The target is a DUF6283 family protein from Mycobacteriales.

Target sequence: MTIRKPAQRPCQSCPYRRDVSSGIWAAEEYAKLRAYDRETAAQPVGLFQCHQADAASPGRRICAGWAGCHGYELLALRLAVVDGRIDAETFQAAANYRSPVPLFHSGADAADHGQAGIDNPSPSA

Starting binder: SELPEDASPEERLRYFAEKYMDFFEREFGIRIDLDTSELDVEELRREKKRFDRDFNEKIRERLRERR

Predicted complex (target, then binder):
């Protein structure tokens, strides 16, 4: 399966968007976002990919919100190049991705927002 | 290519160094003769910084070579 560069806009369900509804994902999925705030060497090694693949397009995209929030220092992007899973152009697109919509500034903030909606049928105030 | 999720920082850094060395040899024909088993965690961290710089340089070169 081909790994594609980030979409121009983060998808509507992207947990990194400041305008996304909370509680869309399972709690453990939101929890994974926090690990990408660590120093590069301590980060998870796997790419964070968009869960929604286009039916007409082969492969999954690198998550735009993830790339935009965490940026150039993502370990998983470097390892993907090193392992031959993505090429230099795909790496550059993800590493320099700039979101056209506001994003949370950290995986922790995105996770806190997303998880708040799971614990309470109404978002916490 | 599989790194355990509970790998120590030292194990992670050795894994990265080996991956980078394989990459440089495979993609650029650059053979790096580094015995990672003799390096402590701080030496491995310094080597990772050097690999990251060299990686960035080679990526820029690859992108220029498309033209």
């Amino acid at each position: 399966m081909t790994i594609r560069k980030p979409a121009q806009r983060p998808c509507q369900s992207c947990p990194y968007r400041r305008d996304v509804s909370s509680g869309i994902w399972a709690a453990e999925e939101y929890a994974k976002l926090r690990a990408y705030d660590r120093e590069t060497a301590a980060q998870p090694v796997g790419l964070f990919q968009c869960h929604q693949a286009d039916a007409a397009s082969p492969g999954r995209r690198i998550c735009a919100g993830w790339a935009g929030c965490h940026g150039y220092e993502l370990l998983a992007l470097r390892l993907a190049v090193v392992d031959g899973r993505i090429d230099a152009e795909t790496f550059q697109a993800a590493a320099n991705y700039r979101s056209p919509v506001p994003l949370f500034h950290s995986g922790a903030d995105a996770a806190d927002h997303g998880q708040a909606g799971i614990d309470n049928p109404s978002p916490s105030a | 290519s599989e790194l355990p999720e509970d790998a120590s920082p030292e194990e992670r850094l050795r894994y990265f160094a080996e991956k980078y060395m394989d990459f440089f040899e495979r993609e650029f024909g650059i053979r790096i003769d580094l015995d990672t088993s003799e390096l402590d965690v701080e030496e491995l961290r310094r080597e990772k910084k050097r690999f990251d710089r060299d990686f960035n340089e080679k990526i820029r070169e690859r992108l220029r070579e498309r033209r």

Every structure and binding effect described here is predicted by computation rather than measured.

## Variant 1: positions 23, 52 and 62

Phe23Leu, Asp52Glu and Arg62Glu together have a strongly negative predicted effect, so the starting binder remains the baseline. In that design, Phe23 on the binder's first helix covers target Val81 and Val82. On the second helix, Asp52 grazes target Arg78 and Arg62 rests against target Ala88. The variant cannot be placed reliably, leaving the cause open.

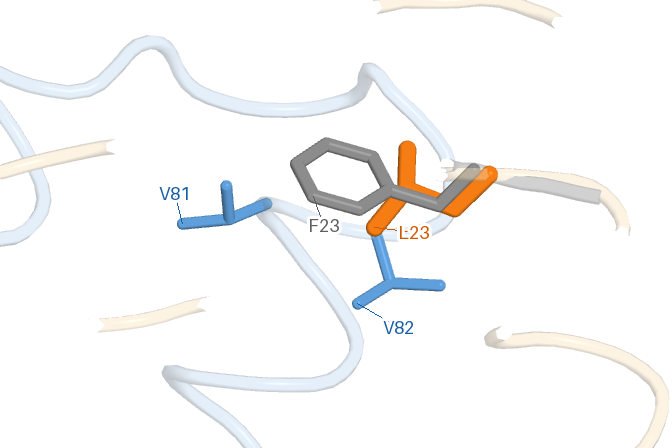
Phe23Leu overlaid on the baseline pose beside target Val81 and Val82, with the old side chain gray, the new one orange and target residues blue. In every panel, a dashed line is a polar contact in that particular model; the text goes by what most predictions agree on, which may be fewer bonds.

## Variant 2: position 13

The predicted effect of Leu13Tyr, in the first helix, is positive. Leucine hardly reaches target Ala41, whereas tyrosine lies against it, probably because the longer, flat side chain covers a small alanine more fully. Binder Ile59 also gains contact with target Phe91. This variant becomes the baseline.

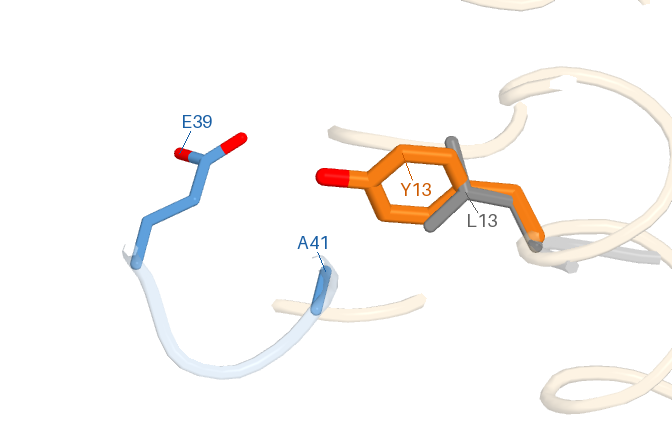
Leu13Tyr with target Glu39 and Ala41.

## Variant 3: positions 13, 52, 55 and 62

Combining Tyr13Ser, Asp52Tyr, Phe55Met and Arg62Trp gives a large negative predicted effect, and none is kept. The binder adopts a different pose. Ser13 loses target Ala41, and Tyr52 trades the baseline's salt bridge to target Arg78 for packing against Thr40, Ala41 and Leu75. Phe55, on the second helix, spans target Arg78, Val81, Val82 and Phe91, but methionine only brushes Arg78. Trp62 reaches target Gln92. The new contacts apparently cannot make up for those lost.

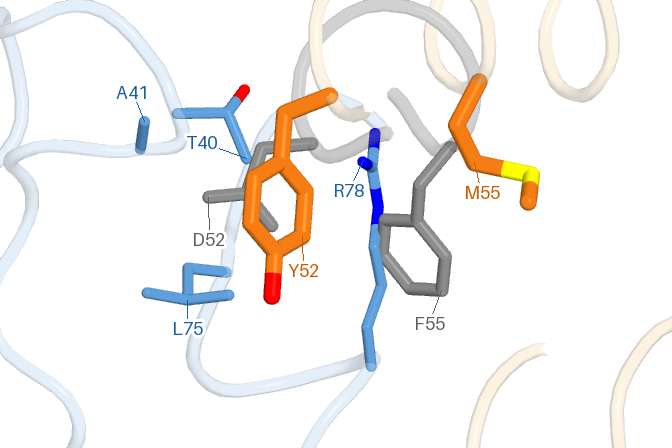
Phe55Met and Asp52Tyr with target Thr40, Ala41, Leu75 and Arg78, the old binder superposed on the new pose.

## Variant 4: positions 9, 16 and 59

With Pro9Leu, Phe16Ile and Ile59Leu, the predicted effect is positive, and all three enter the baseline. Early in the first helix, Leu9 meets target Ala41 and Ala42, where proline has no lasting contact. Ile16 keeps target Ala41 and Leu75 but gives up Leu79, which binder Tyr15 and Lys19 now cover. On the second helix, Leu59 retains target Phe91 and exchanges Ala88 for Val81, while binder Lys48 leaves target Ala41. Broader nonpolar coverage may explain the gain, though no single edit can be credited.

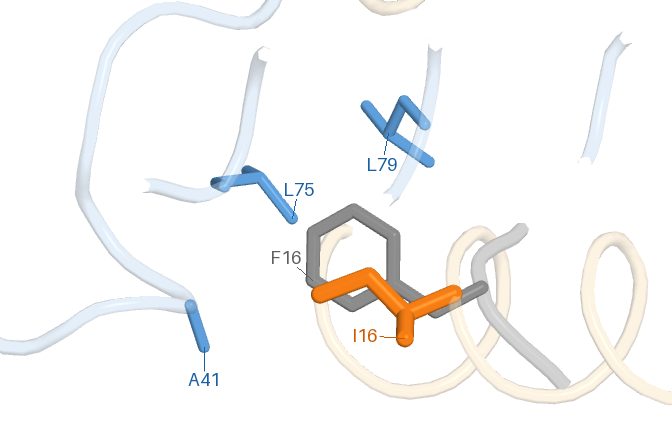
Phe16Ile with target Ala41, Leu75 and Leu79.

## Variant 5: positions 3, 12, 13 and 55

Leu3Pro, Arg12Ala, Tyr13Phe and Phe55Tyr are strongly negative in predicted effect, and the baseline stands. With no dependable pose, the clues lie in the old contacts. Leu3, in a binder loop, touches target Val45, and Tyr13 covers target Ala41. Arg12, on the first helix, hydrogen-bonds to the target backbone at Ala41 and Gln43, which an alanine side chain cannot do. Tyr55 would also bring a hydroxyl toward the target's nonpolar Val81, Val82 and Phe91.

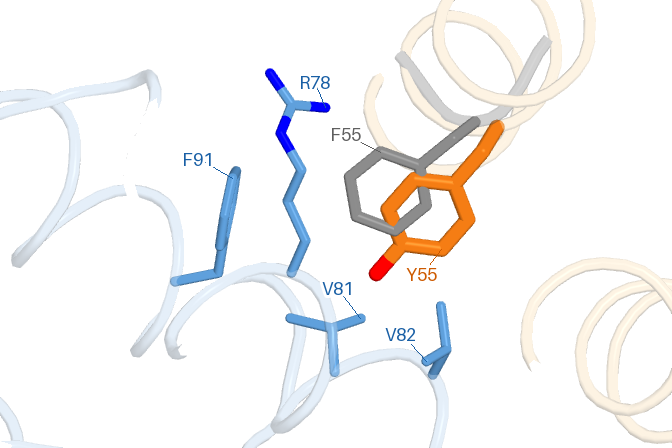
Phe55Tyr overlaid on the baseline pose near target Arg78, Val81, Val82 and Phe91.

## Variant 6: position 52

Asp52Thr alone has a large negative predicted effect and is dropped. The salt bridge to target Arg78 disappears, and threonine sits against target Tyr72 instead. Elsewhere, binder Arg45 pairs with target Glu39 and binder Leu59 reaches target Gln92, but binder Phe23 loses target Val81. The likely reading is that Arg78 needs a carboxylate partner here.

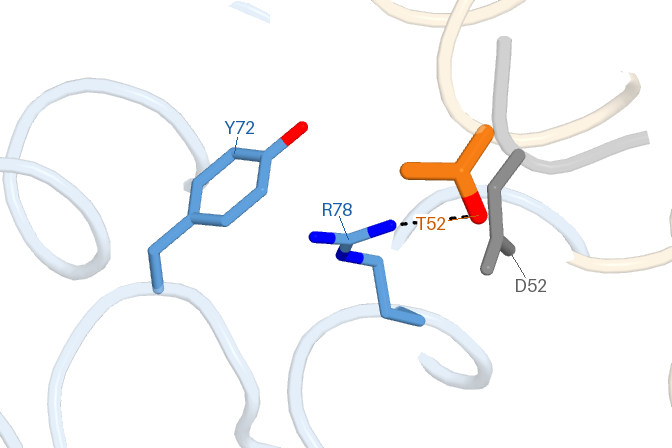
Asp52Thr with target Tyr72 and Arg78.

## Variant 7: positions 34, 48 and 52

For Leu34Val, Lys48Phe and Asp52Thr, the predicted effect is negative, leaving the baseline unchanged. Binder loop position 34 has no stable target contact either way, and Phe48 on the second helix meets target Thr40 as lysine does. Thr52 again forfeits the salt bridge, and binder Arg12 loses its hydrogen bond to target Ala41. The penalty is smaller than for Asp52Thr alone, so the accompanying edits may compensate, although the contacts do not show how.

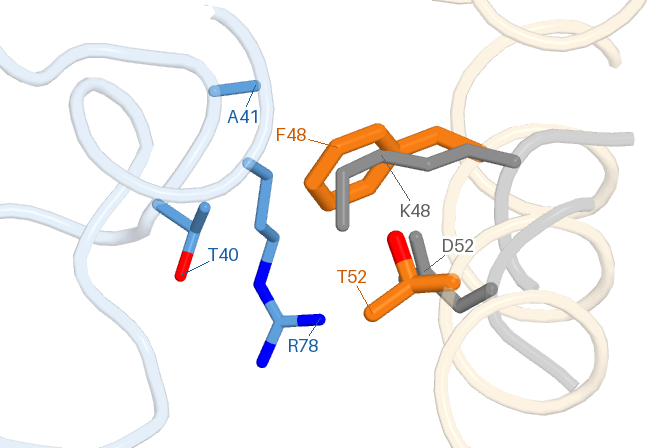
Lys48Phe and Asp52Thr with target Thr40, Ala41 and Arg78.

## Variant 8: positions 23, 52 and 59

A strongly negative predicted effect follows Phe23Val, Asp52Tyr and Leu59Trp, which are discarded. No trustworthy pose emerges. Valine may be too short to cover target Val81 and Val82, tyrosine cannot balance the charge of target Arg78, and tryptophan could crowd leucine's place against target Val81 and Phe91.

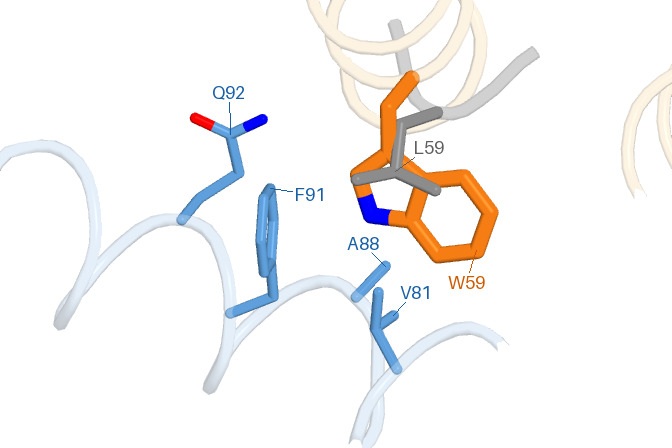
Leu59Trp with target Val81, Ala88, Phe91 and Gln92.

## Variant 9: positions 9, 12, 26 and 59

Leu9Val, Arg12Phe, Arg26Ala and Leu59Ala produce a large negative predicted effect, with no reliable placement, and the baseline holds. Both arginines, on the first helix, donate hydrogen bonds to the target backbone: Arg12 to Ala41 and Gln43, and Arg26 to Val82. Neither replacement side chain can do so. Shortening the two leucines probably thins the nonpolar packing as well.

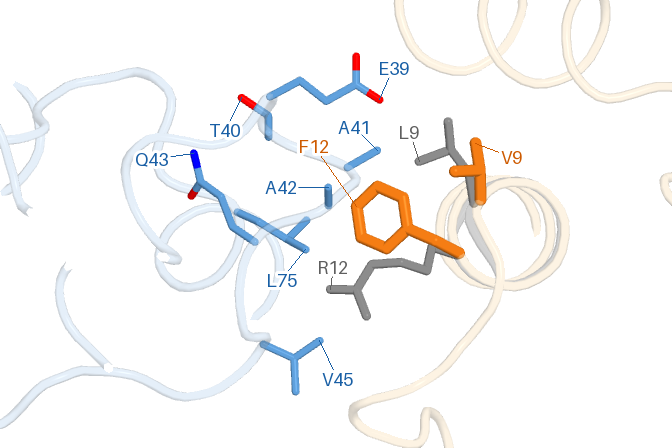
Arg12Phe and Leu9Val overlaid on the baseline pose near target Glu39 through Gln43, Val45 and Leu75.

## Variant 10: positions 12, 23, 45 and 48

The predicted effect of Arg12Tyr, Phe23Leu, Arg45Tyr and Lys48Leu is negative, so they are not carried forward. In a shifted pose, Tyr12 keeps the backbone hydrogen bond to target Gln43 and touches Val45, but loses the bond to Ala41. Leu23 contacts target Arg78 and Val82, leaving Val81. On the second helix, Tyr45 hydrogen-bonds to target Glu39, and both it and Leu48 lean on target Ala41, which binder Leu9 and Tyr13 vacate. The new packing seems mostly to displace existing contacts.

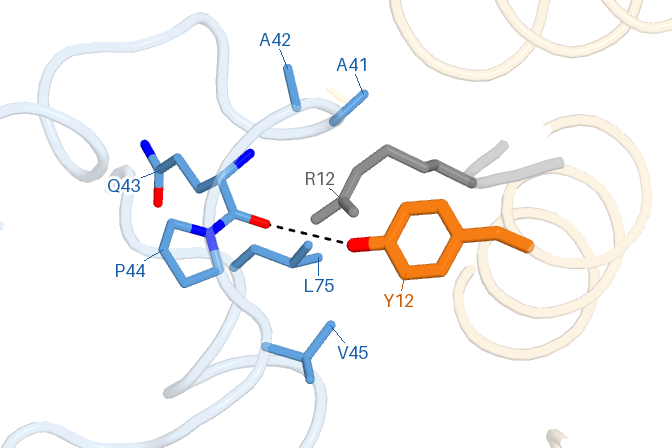
Arg12Tyr with target Ala41 through Val45 and Leu75.

## Variant 11: positions 23, 55 and 63

Phe23Glu, Phe55Lys and Leu63Phe have a sharply negative predicted effect and are set aside. The pose is uncertain, but both phenylalanines normally cover target Val81 and Val82, where burying charged groups would probably be costly. Leu63, late in the second helix, lies against target Ala88, Glu89 and Gln92; the effect of enlarging it cannot be separated out.

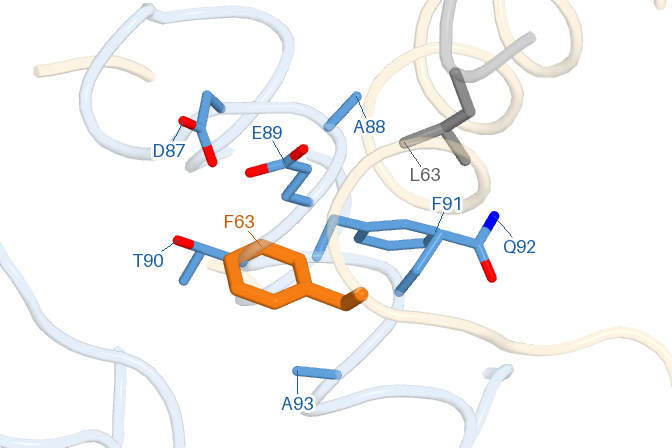
Leu63Phe overlaid on the baseline pose beside target Asp87 through Ala93.

## Variant 12: position 20

Tyr20Gln, in the first helix, is roughly neutral in predicted effect, and the baseline keeps tyrosine. Packing against target Val82 gives way to a hydrogen bond with target Arg78. Binder Leu9 and Tyr13 gain target Glu39, and binder Lys19 moves from target Leu79 to Val82, while binder Arg12 loses target Ala42 and its bond to Gln43. Gains and losses appear to cancel.

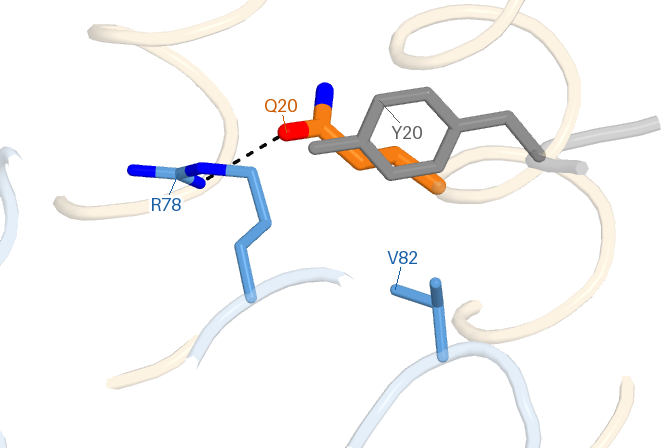
Tyr20Gln with target Arg78 and Val82.

## Variant 13: position 12

On its own, Arg12Ile has a strongly negative predicted effect and is rejected. The binder no longer settles convincingly on the target. Isoleucine lacks both arginine's reach and its hydrogen-bond donors, which suggests that the bonds to the target backbone at Ala41 and Gln43 anchor the complex. That fits the earlier variants, where only the replacement able to donate a hydrogen bond, tyrosine, comes with a defined pose.

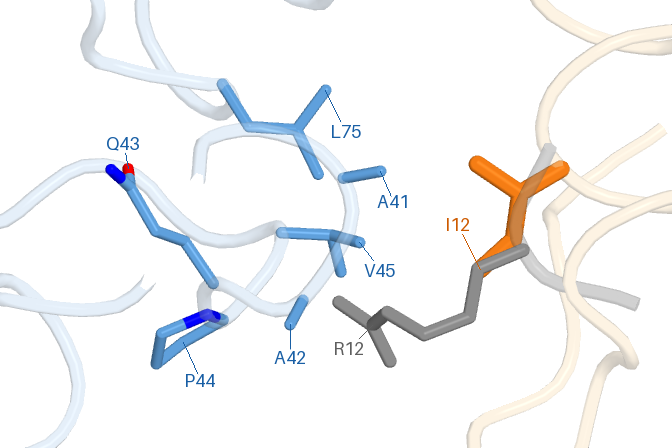
Arg12Ile with target Ala41 through Val45 and Leu75.

## Variant 14: positions 12, 16 and 66

When Arg12Ile comes with Ile16Phe and Arg66Tyr, the predicted effect is again strongly negative, and the baseline stays. Phe16 restores the starting residue beside target Ala41 and Leu75, while Tyr66, in the binder's tail, cannot form arginine's salt bridge with target Glu89. The pose is unresolved, which Arg12Ile alone could explain.

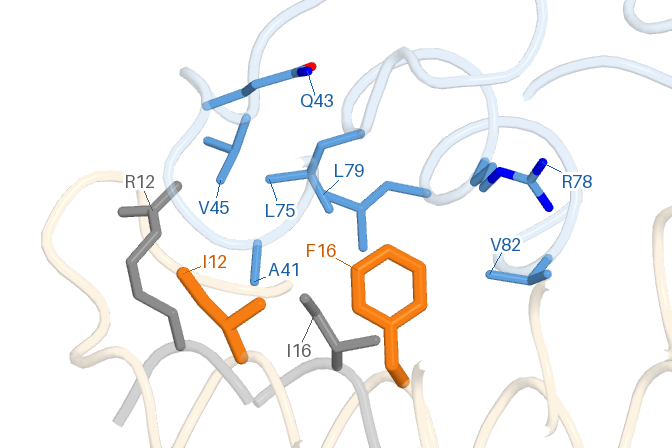
Arg12Ile and Ile16Phe with target Ala41, Gln43, Val45, Leu75, Arg78, Leu79 and Val82.

## Variant 15: positions 20, 37, 48 and 63

Tyr20Gln, Ser37Glu, Lys48Phe and Leu63Ala yield a positive predicted effect and form the new baseline. Gln20 again swaps target Val82 for a hydrogen bond to Arg78, and Phe48 packs against that arginine as well as target Thr40. Ala63 keeps target Ala88 and Gln92 but releases Glu89. Binder loop residue 37 makes no lasting contact before or after.

Target Glu39 gains packing from binder Leu9 and Tyr13 and a salt bridge from Arg45, while binder Arg12 and Lys19 shed some packing. Fuller engagement of target Arg78 and Glu39 plausibly explains the gain. Since Tyr20Gln alone is neutral, at least one other edit seems to be needed.

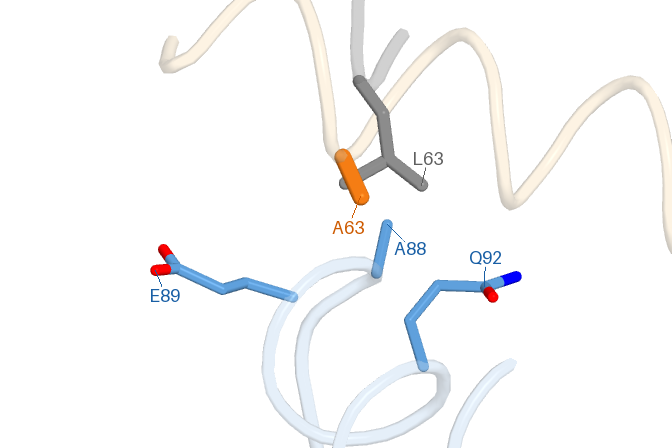
Leu63Ala with target Ala88, Glu89 and Gln92.

## Variant 16: positions 3, 12, 23 and 52

Leu3Val, Arg12Phe, Phe23Leu and Asp52Ser carry a large negative predicted effect, and none is retained. There is no credible pose to inspect. Leu3 only skims target Val45, so likelier causes are the loss of Arg12's backbone hydrogen bonds and of Asp52's salt bridge to target Arg78. Leu23 may also cover target Val81 and Val82 less well.

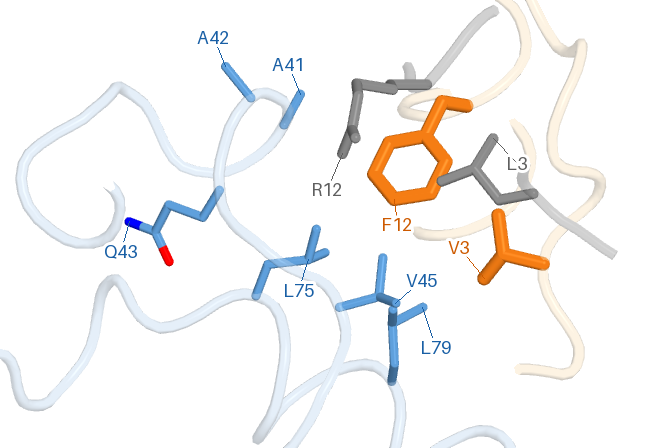
Arg12Phe and Leu3Val overlaid on the baseline pose near target Ala41, Ala42, Gln43, Val45, Leu75 and Leu79.

## Variant 17: positions 3, 19, 20 and 23

For Leu3Thr, Lys19His, Gln20Met and Phe23Leu, the predicted effect is strongly negative, and the baseline is unchanged. His19 and Met20 both settle on target Val82, giving up a salt bridge to target Asp83 and a hydrogen bond to target Arg78, respectively. Leu23 holds only target Val81, and Thr3 loses a faint contact with target Val45. Binder Phe55 also slips from target Arg78 and Val82. Trading matched polar partners for packing probably contributes to the loss.

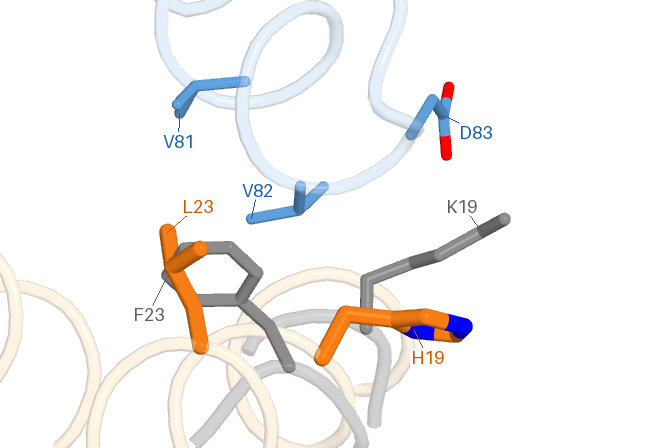
Phe23Leu and Lys19His with target Val81, Val82 and Asp83.

## What this target wants from a binder

The best design is variant 15, predicted to bind far better than the start. It carries Pro9Leu, Leu13Tyr, Phe16Ile, Tyr20Gln, Ser37Glu, Lys48Phe, Ile59Leu and Leu63Ala.

Final binder: SELPEDASLEERYRYIAEKQMDFFEREFGIRIDLDTEELDVEELRREFKRFDRDFNEKLRERARERR

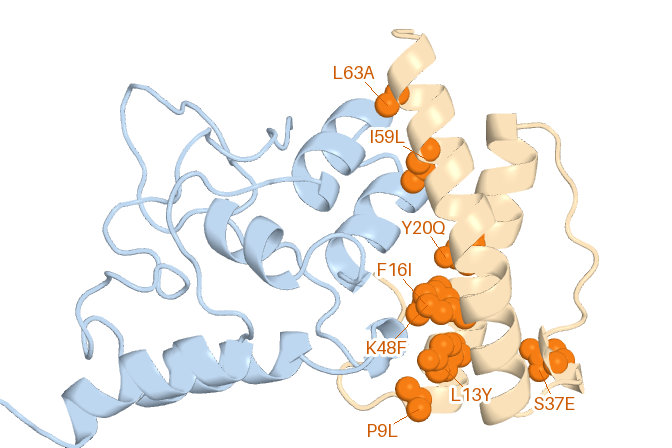
The final complex, with the target pale blue, the binder pale orange and side chains that differ from the start as orange spheres.

The predictions favor arginine at binder position 12, bonding to the target backbone at Ala41 and Gln43, and aspartate at 52, pairing with target Arg78. Single edits support both, as they do tyrosine at 13 over target Ala41.

Other preferences rest on combined edits and modelled contacts. Aliphatic side chains at binder positions 9 and 16 suit target Ala41, Ala42 and Leu75, while phenylalanines at 23 and 55, with leucine at 59, cover target Val81, Val82 and Phe91. Binder Gln20 and Phe48 help surround target Arg78, and basic residues at 19 and 45 complement target Asp83 and Glu39. Alanine appears sufficient at 63.

The predictions disfavor nonpolar residues at 12 and loss of the charge at 52. Every variant replacing Phe23 or Phe55 also fares worse, though always alongside other edits, so they favor keeping those rings and keeping charges off the nonpolar patch beneath them.